Client: How does this minibinder sit on its target, a DUF4139 domain-containing protein from Actinomycetes?

Target: MWAPGEERELALGVDDRIRVERELVRRNASKATLGSARRVEMEYTITVANHGTRPTVVTVLDRLPIARDTTLTVRDTVLKPPPAERGDLGILTWKLDLAPQATTTITLGYRVEAPKGVTVFGLPD

Starting design: GVRMVADVELDDDDDNELVIEFVDNPYLEPDPDGGPPYYDEARLIYRASGTLLAEVTQRVRVAQ

Here is the predicted structure of the unmutated complex.
Amino acid sequence: MWAPGEERELALGVDDRIRVERELVRRNASKATLGSARRVEMEYTITVANHGTRPTVVTVLDRLPIARDTTLTVRDTVLKPPPAERGDLGILTWKLDLAPQATTTITLGYRVEAPKGVTVFGLPD
Amino acid sequence: GVRMVADVELDDDDDNELVIEFVDNPYLEPDPDGGPPYYDEARLIYRASGTLLAEVTQRVRVAQ
């Protein structure tokens, strides 16, 4: 079990050549502009660093959440850089050309709105 | 779910592709009963030529 804010590094039986980090950097809860609906905004950064000596192409797959009920709405708020593909089921694809010693950061943000009194199941803490 | 960190060593085959896939439960549902805790898993997958070379799975418990 992981506590909030705890960093864990898992060994993959590998050296430190490509380092990837995905971090929730912002979670804001507020009221929607109109009415009594609630709004949650989430923002992640994905950092991919090439600590190796050769150029490397890295494909990163992530997802926007999918509302299972019409009472919830979900939209992206930031996708930077723009993904190479936005597929079905919220799938986002980035292709990163990483020079030796280069680092690229992806910012992925979205907003969920729900009626007052409704708790959204499935959002990370 | 707050932070995931992984390190991947590439093999010497220049034709391989590195694919990093974050695998979370993407589905959101309304919870009129205050909701059970949900779990968030993230998986880092390194694949070369269709062969799985590395996989990291993190499981986190979300409060409530």

Consultant: Every structure and binding effect here is a computer prediction, not a measurement. The binder's first strand pairs backbone to backbone with target I18, V20, R22 and L24, and its second with target T59 and L61. Binder I20 and F22 meet a largely hydrophobic surface, while the loop carrying binder Y27 and L28 lies along target I66 and R68.

Client: The first step is D7P. What happens?

Consultant: Predicted affinity is lower, so the starting design remains the incumbent. Binder D7 forms a salt bridge with target R19, and the variant cannot be placed reliably. Proline removes the charge and fits poorly in a paired strand, either of which could matter.

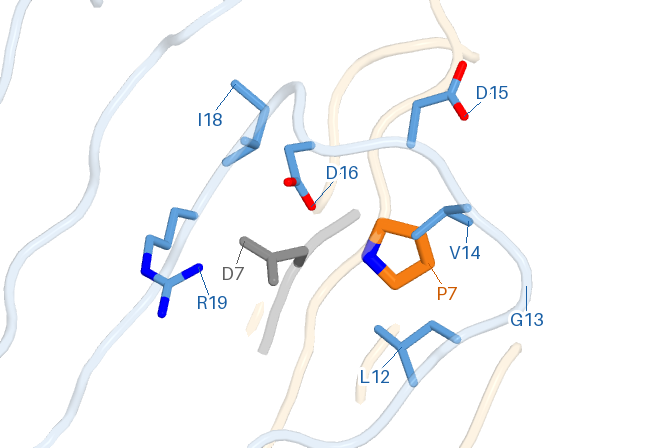
D7P laid onto the earlier pose near target D16, I18 and R19, with the old side chain gray, the new one orange and target residues blue. Each close-up shows one of several predicted models, with close polar atoms joined by dashes; the text follows the consensus of the predictions, so the two can differ.

Client: What about A6T+E21Q?

Consultant: The modelled interaction gets much stronger, making this the incumbent. Binder position 6 keeps its backbone hydrogen bond to target V20, position 21 still touches target L61, and binder L18 gains contact with target T56. Threonine favors strands and glutamine removes a charge beside a leucine, but their contributions cannot be separated.

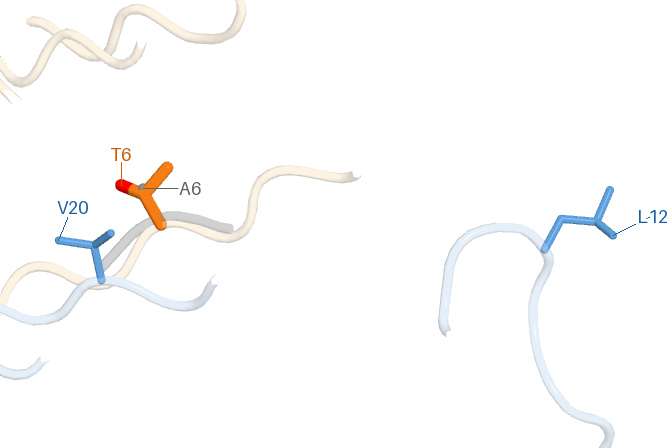
A6T beside target L12 and V20.

Client: And T6A+E29T?

Consultant: This is predicted to weaken binding greatly. Binder T6 pairs with target V20, while binder E29 touches target R68 and bonds to the backbone of F121. With both replaced, no dependable arrangement emerges, and either could be responsible.

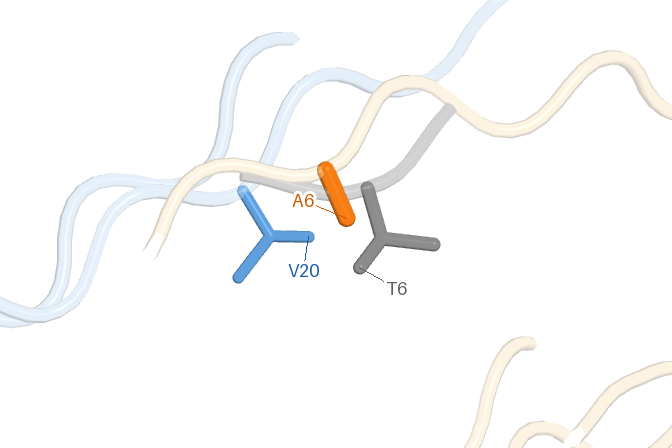
T6A beside target V20.

Client: How does V8A+P30V fare?

Consultant: Predicted affinity is about the same, so the incumbent stays. Binder A8 retains the backbone bond to target I18. Binder V30 keeps proline's contacts with target D69 and L72 and adds V118, but neighboring D31 loses its hold on target V118 and T119.

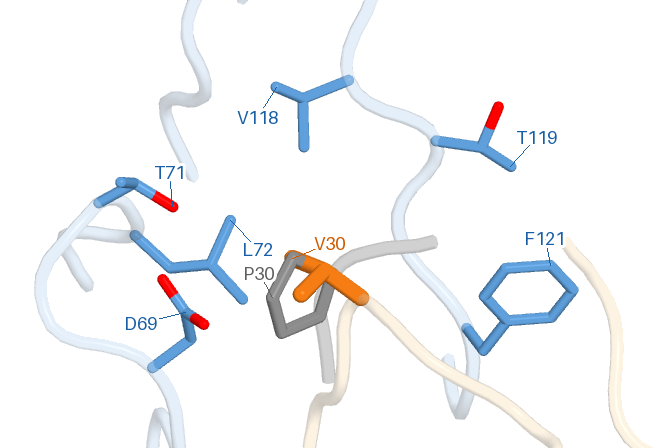
P30V among target D69, L72, V118 and T119.

Client: What does G1R do?

Consultant: The modelled interaction gets much weaker, and its geometry becomes uncertain. Binder G1 only grazes target L24, so the contacts do not explain this.

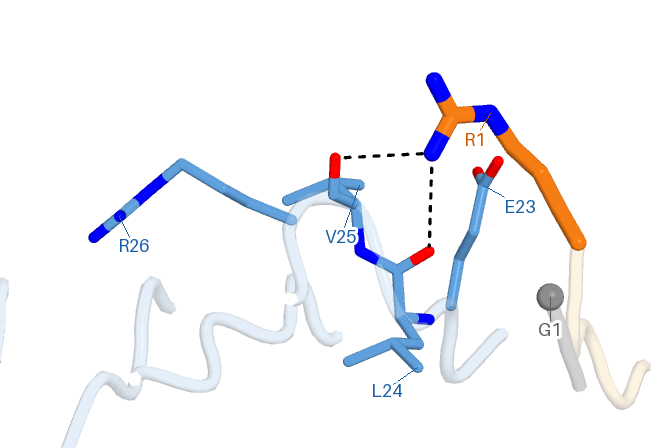
G1R near target E23, L24, V25 and R26.

Client: And V8A by itself?

Consultant: Predicted affinity is far lower, with no trustworthy placement. Binder V8 pairs with target I18, and alanine may support that strand less well. Yet the same substitution is tolerated alongside P30V, so that explanation is tentative.

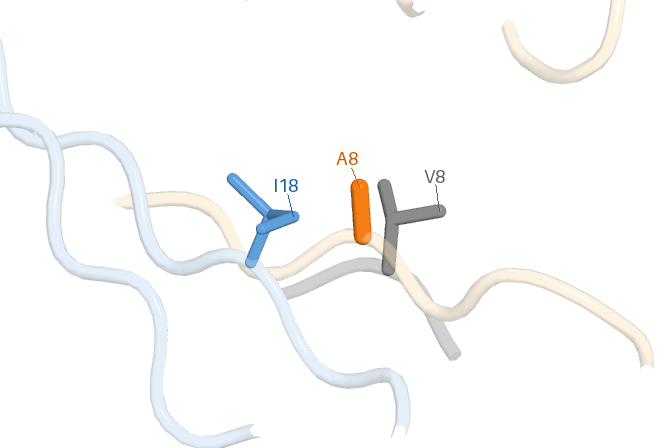
V8A beside target I18.

Client: What comes of N16D+D24N+R43H?

Consultant: The combination is predicted to strengthen binding and becomes the incumbent. In the binder, D24N removes a negative charge near target D62, and H43 rests against target R22, which the arginine only brushed. Position 16 gives up hydrogen bonds to target P55 and T56, while binder E17 gains one to T59. Less charge repulsion is a plausible reason, though no substitution is isolated.

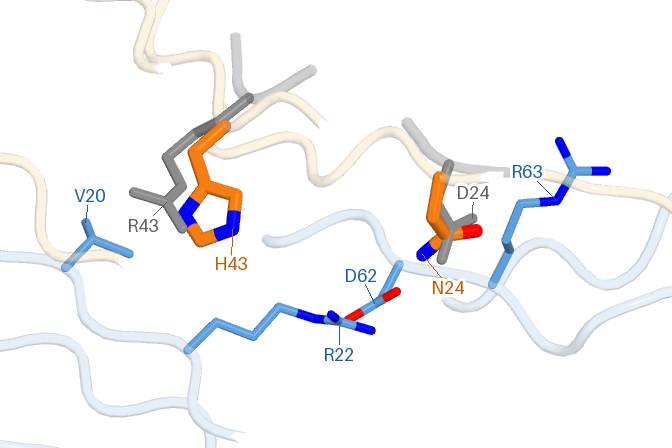
D24N and R43H with target V20, R22, D62 and R63.

Client: How about Q21K+Y27H+Y46L?

Consultant: Predicted affinity is lower, and the binder shifts. Its K21 still touches target L61, but L46 loses tyrosine's faint contact there. Binder H27 leaves target I66 and R68 and only skims F121 and G122. Losing that tyrosine's packing may contribute, though all three change together.

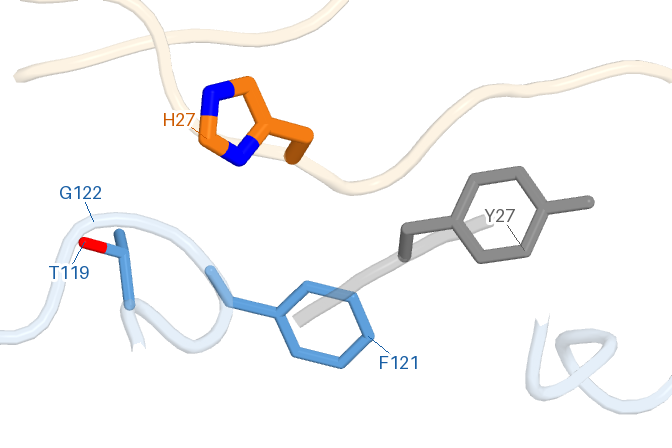
Y27H near target T119, F121 and G122, with the old binder laid onto the new pose.

Client: What is the result of V8A+Y27D?

Consultant: The modelled interaction gets far weaker, and the binder sits differently. Its V8 held target I18, and its Y27 lay against target I66 and R68. Neither replacement keeps a consistent contact, so both the strand and the loop lose an attachment.

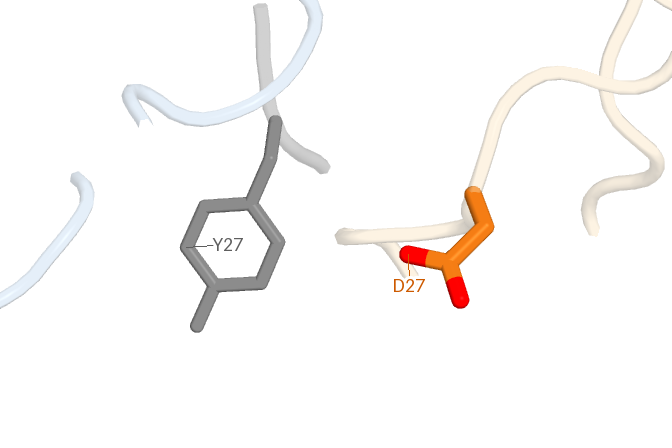
Y27D with the old binder laid onto the new pose, where no target residue is close enough to draw.

Client: And L18G+I45L+Q64H?

Consultant: These are predicted to weaken binding sharply, leaving the complex poorly defined. In the incumbent, binder L18 lies against target I18 and V58, I45 meets target V20, and Q64 is marginal. Glycine removes a hydrophobic side chain and loosens a strand, making it a suspect without proving the case.

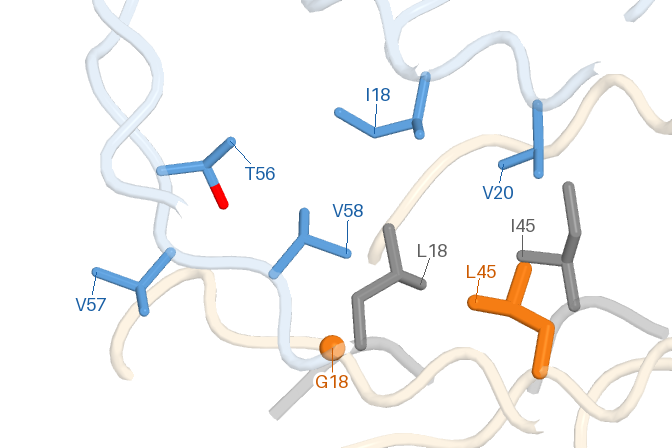
L18G and I45L with target I18, V20 and V58.

Client: What follows from F22W+Y27E?

Consultant: Predicted affinity is much lower. Binder W22 keeps the backbone bond to target L61 and contacts with R22 and D62, but loses phenylalanine's contacts with V20, I46 and V60. The larger ring may not fit there. Binder E27 also loses target I66 and R68, so the cost may be shared.

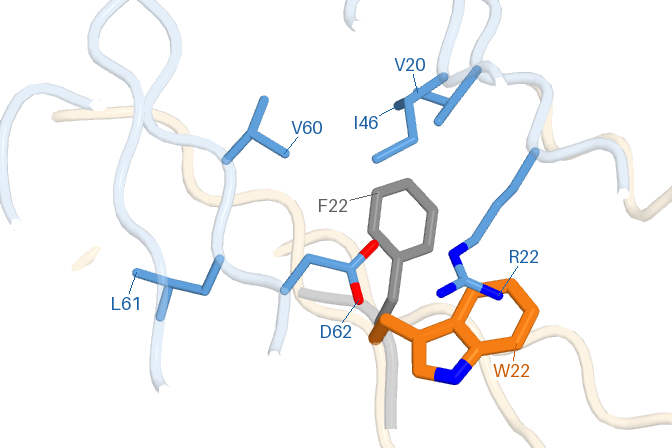
F22W among target V20, R22, I46, V60 and D62.

Client: Does G35R change anything?

Consultant: The modelled interaction is essentially unchanged, and the incumbent stands. Binder R35 leans on target F121, which glycine hardly reached, but binder N25 loses a hydrogen bond to target G122 and P30 loses target T71. Gains and losses may cancel.

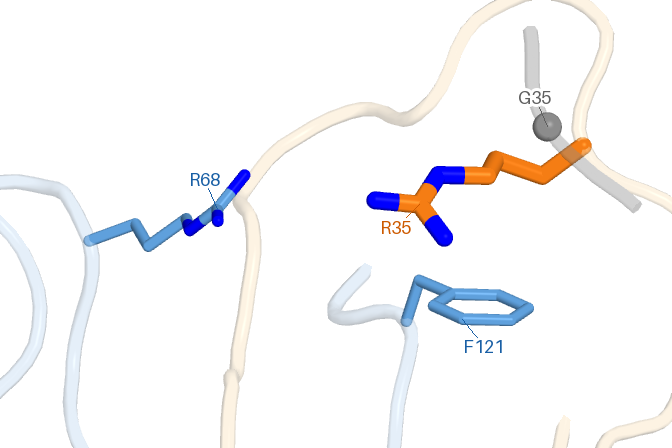
G35R near target R68 and F121.

Client: What about L18I+Y39P?

Consultant: The pair is predicted to weaken binding. Binder I18 makes backbone bonds to target V57 and T59 but lacks leucine's packing against target I18 and V58, suggesting that shape matters as well as hydrophobicity. Binder P39 loses tyrosine's light touch on target G122 and P124 and may also disturb its own strand.

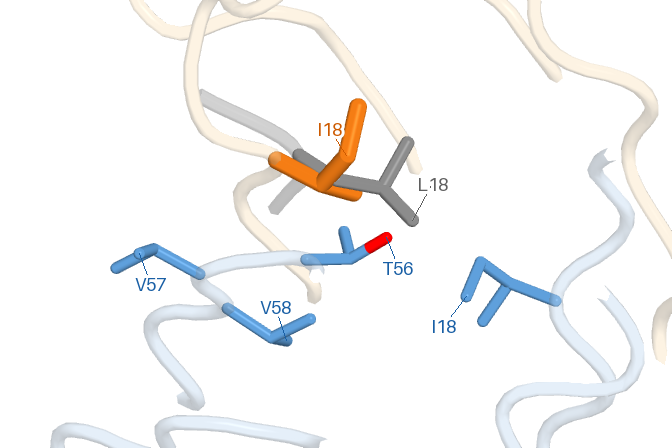
L18I with target I18, T56, V57 and V58.

Client: How does F22D do?

Consultant: Predicted affinity is far lower, and no reliable complex emerges. Aspartate puts a small, charged group where the binder's ring covered target V20, I46 and V60, close to acidic D62. Lost hydrophobic packing and repulsion are both likely causes.

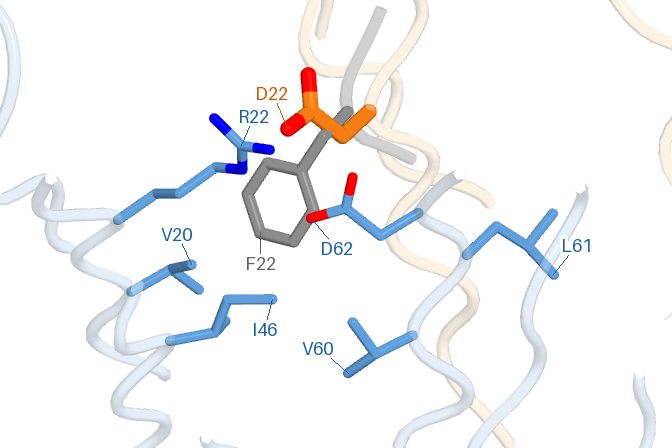
F22D among target V20, R22, I46, V60 and D62.

Client: And I20V+G35I+Y39T?

Consultant: Predicted affinity holds about level, so these are not carried forward. Binder V20 no longer reaches target V48, but keeps target V20, V58 and V60 and both backbone partners. Binder I35 gains packing against target F121, while T39 makes no lasting contact. A slightly smaller hydrophobic residue at position 20 seems tolerable in this combination.

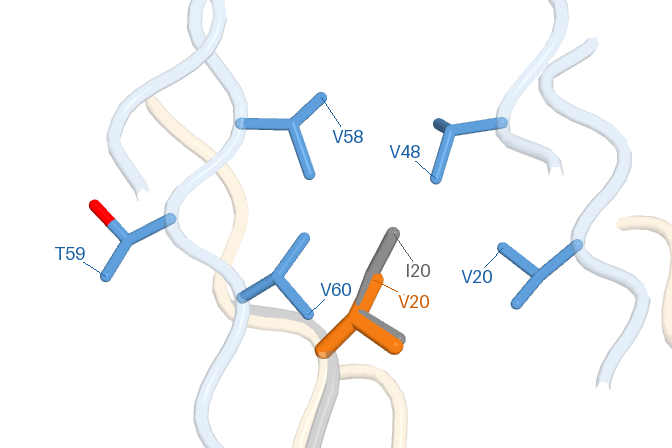
I20V with target V20, V48, V58 and V60.

Client: What does N24I bring?

Consultant: The modelled interaction gets stronger, giving a new incumbent. Binder N24 only brushed target R22, D62 and R63, whereas isoleucine settles against R63, perhaps along the nonpolar part of its side chain. Binder P26 also gains packing against target I66, so the loop may be better seated.

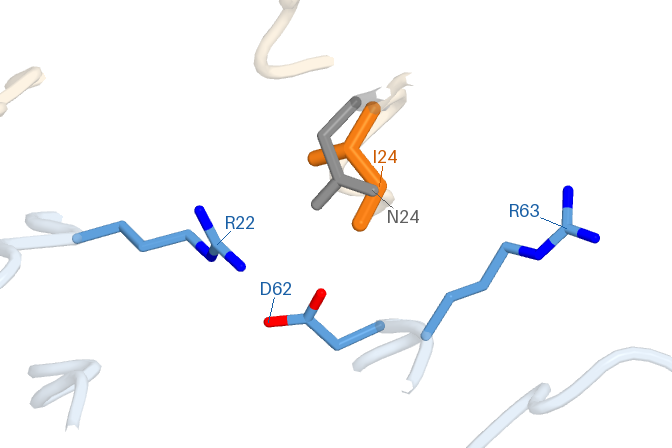
N24I with target R22, D62 and R63.

Client: And Y27D on its own?

Consultant: It is predicted to weaken binding. Binder D27 forms a salt bridge with target R68, but tyrosine's packing against I66 and R68 goes, as does binder I24's contact with target R63. The charge pair apparently cannot replace the ring's broad surface.

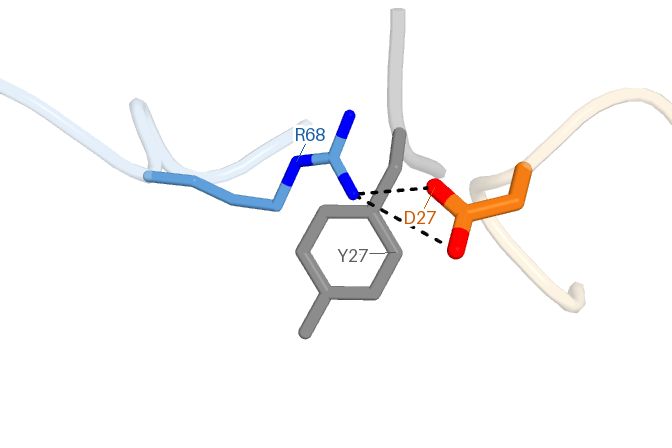
Y27D beside target R68, with the old binder laid onto the new pose.

Client: What about G1R+T6A+G35R?

Consultant: The modelled interaction gets much weaker. Binder R1 only skims target E23, L24 and V25, A6 retains the backbone bond to target V20, and R35 finds no stable partner. Binder I24 and P26 lose their packing against target R63 and I66, respectively. G1R was costly alone and may be again, but T6A could contribute.

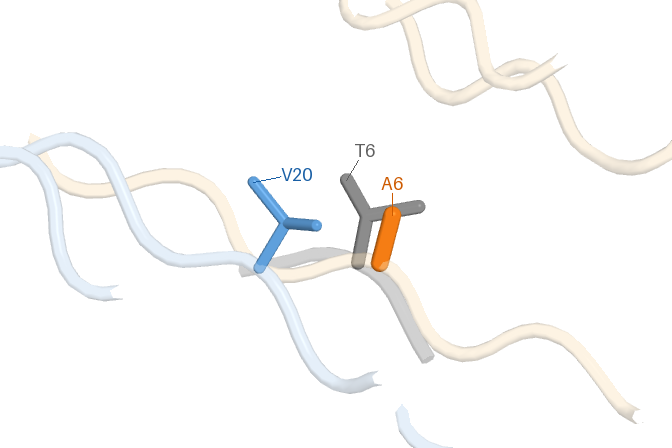
T6A next to target V20.

Client: Which design comes out best overall?

Consultant: The incumbent that gained N24I, carrying A6T+N16D+E21Q+D24I+R43H relative to the start. Its predicted affinity is far higher, and its interface is modelled with confidence.

Final design: GVRMVTDVELDDDDDDELVIQFVINPYLEPDPDGGPPYYDEAHLIYRASGTLLAEVTQRVRVAQ

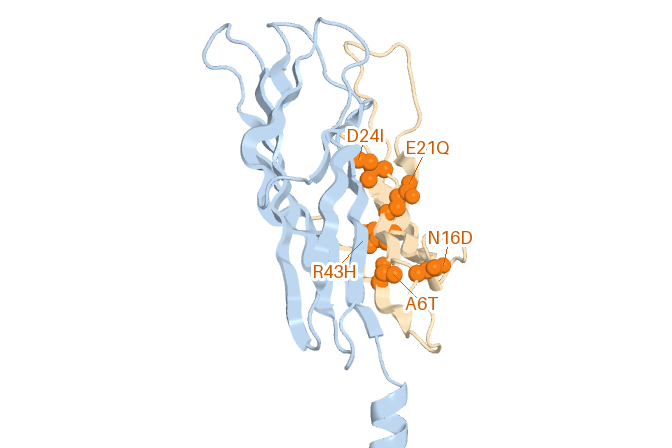
The whole final complex, with the target pale blue, the binder pale orange and side chains that differ from the start as orange spheres.

Client: So what does this target want from a binder?

Consultant: The predictions favor two paired strands, one along target I18 to L24 and the other along V57 to L61. On the first, keep binder D7 opposite target R19 and the strand-friendly T6 and V8, although T6 is never tested alone and V8's importance depends on context. On the second, they favor leucine at 18, isoleucine or possibly valine at 20, and phenylalanine at 22 over target V20, I46 and V60.

In the following loop, they favor isoleucine at 24 against target R63 and tyrosine at 27 against I66 and R68. Binder L28 is extensively engaged but untested, and D16, Q21 and H43 have support only in combinations. Avoid arginine at 1, proline at 7 and aspartate at 22 or 27. Extra contact with target F121 from position 35 brings no clear predicted gain.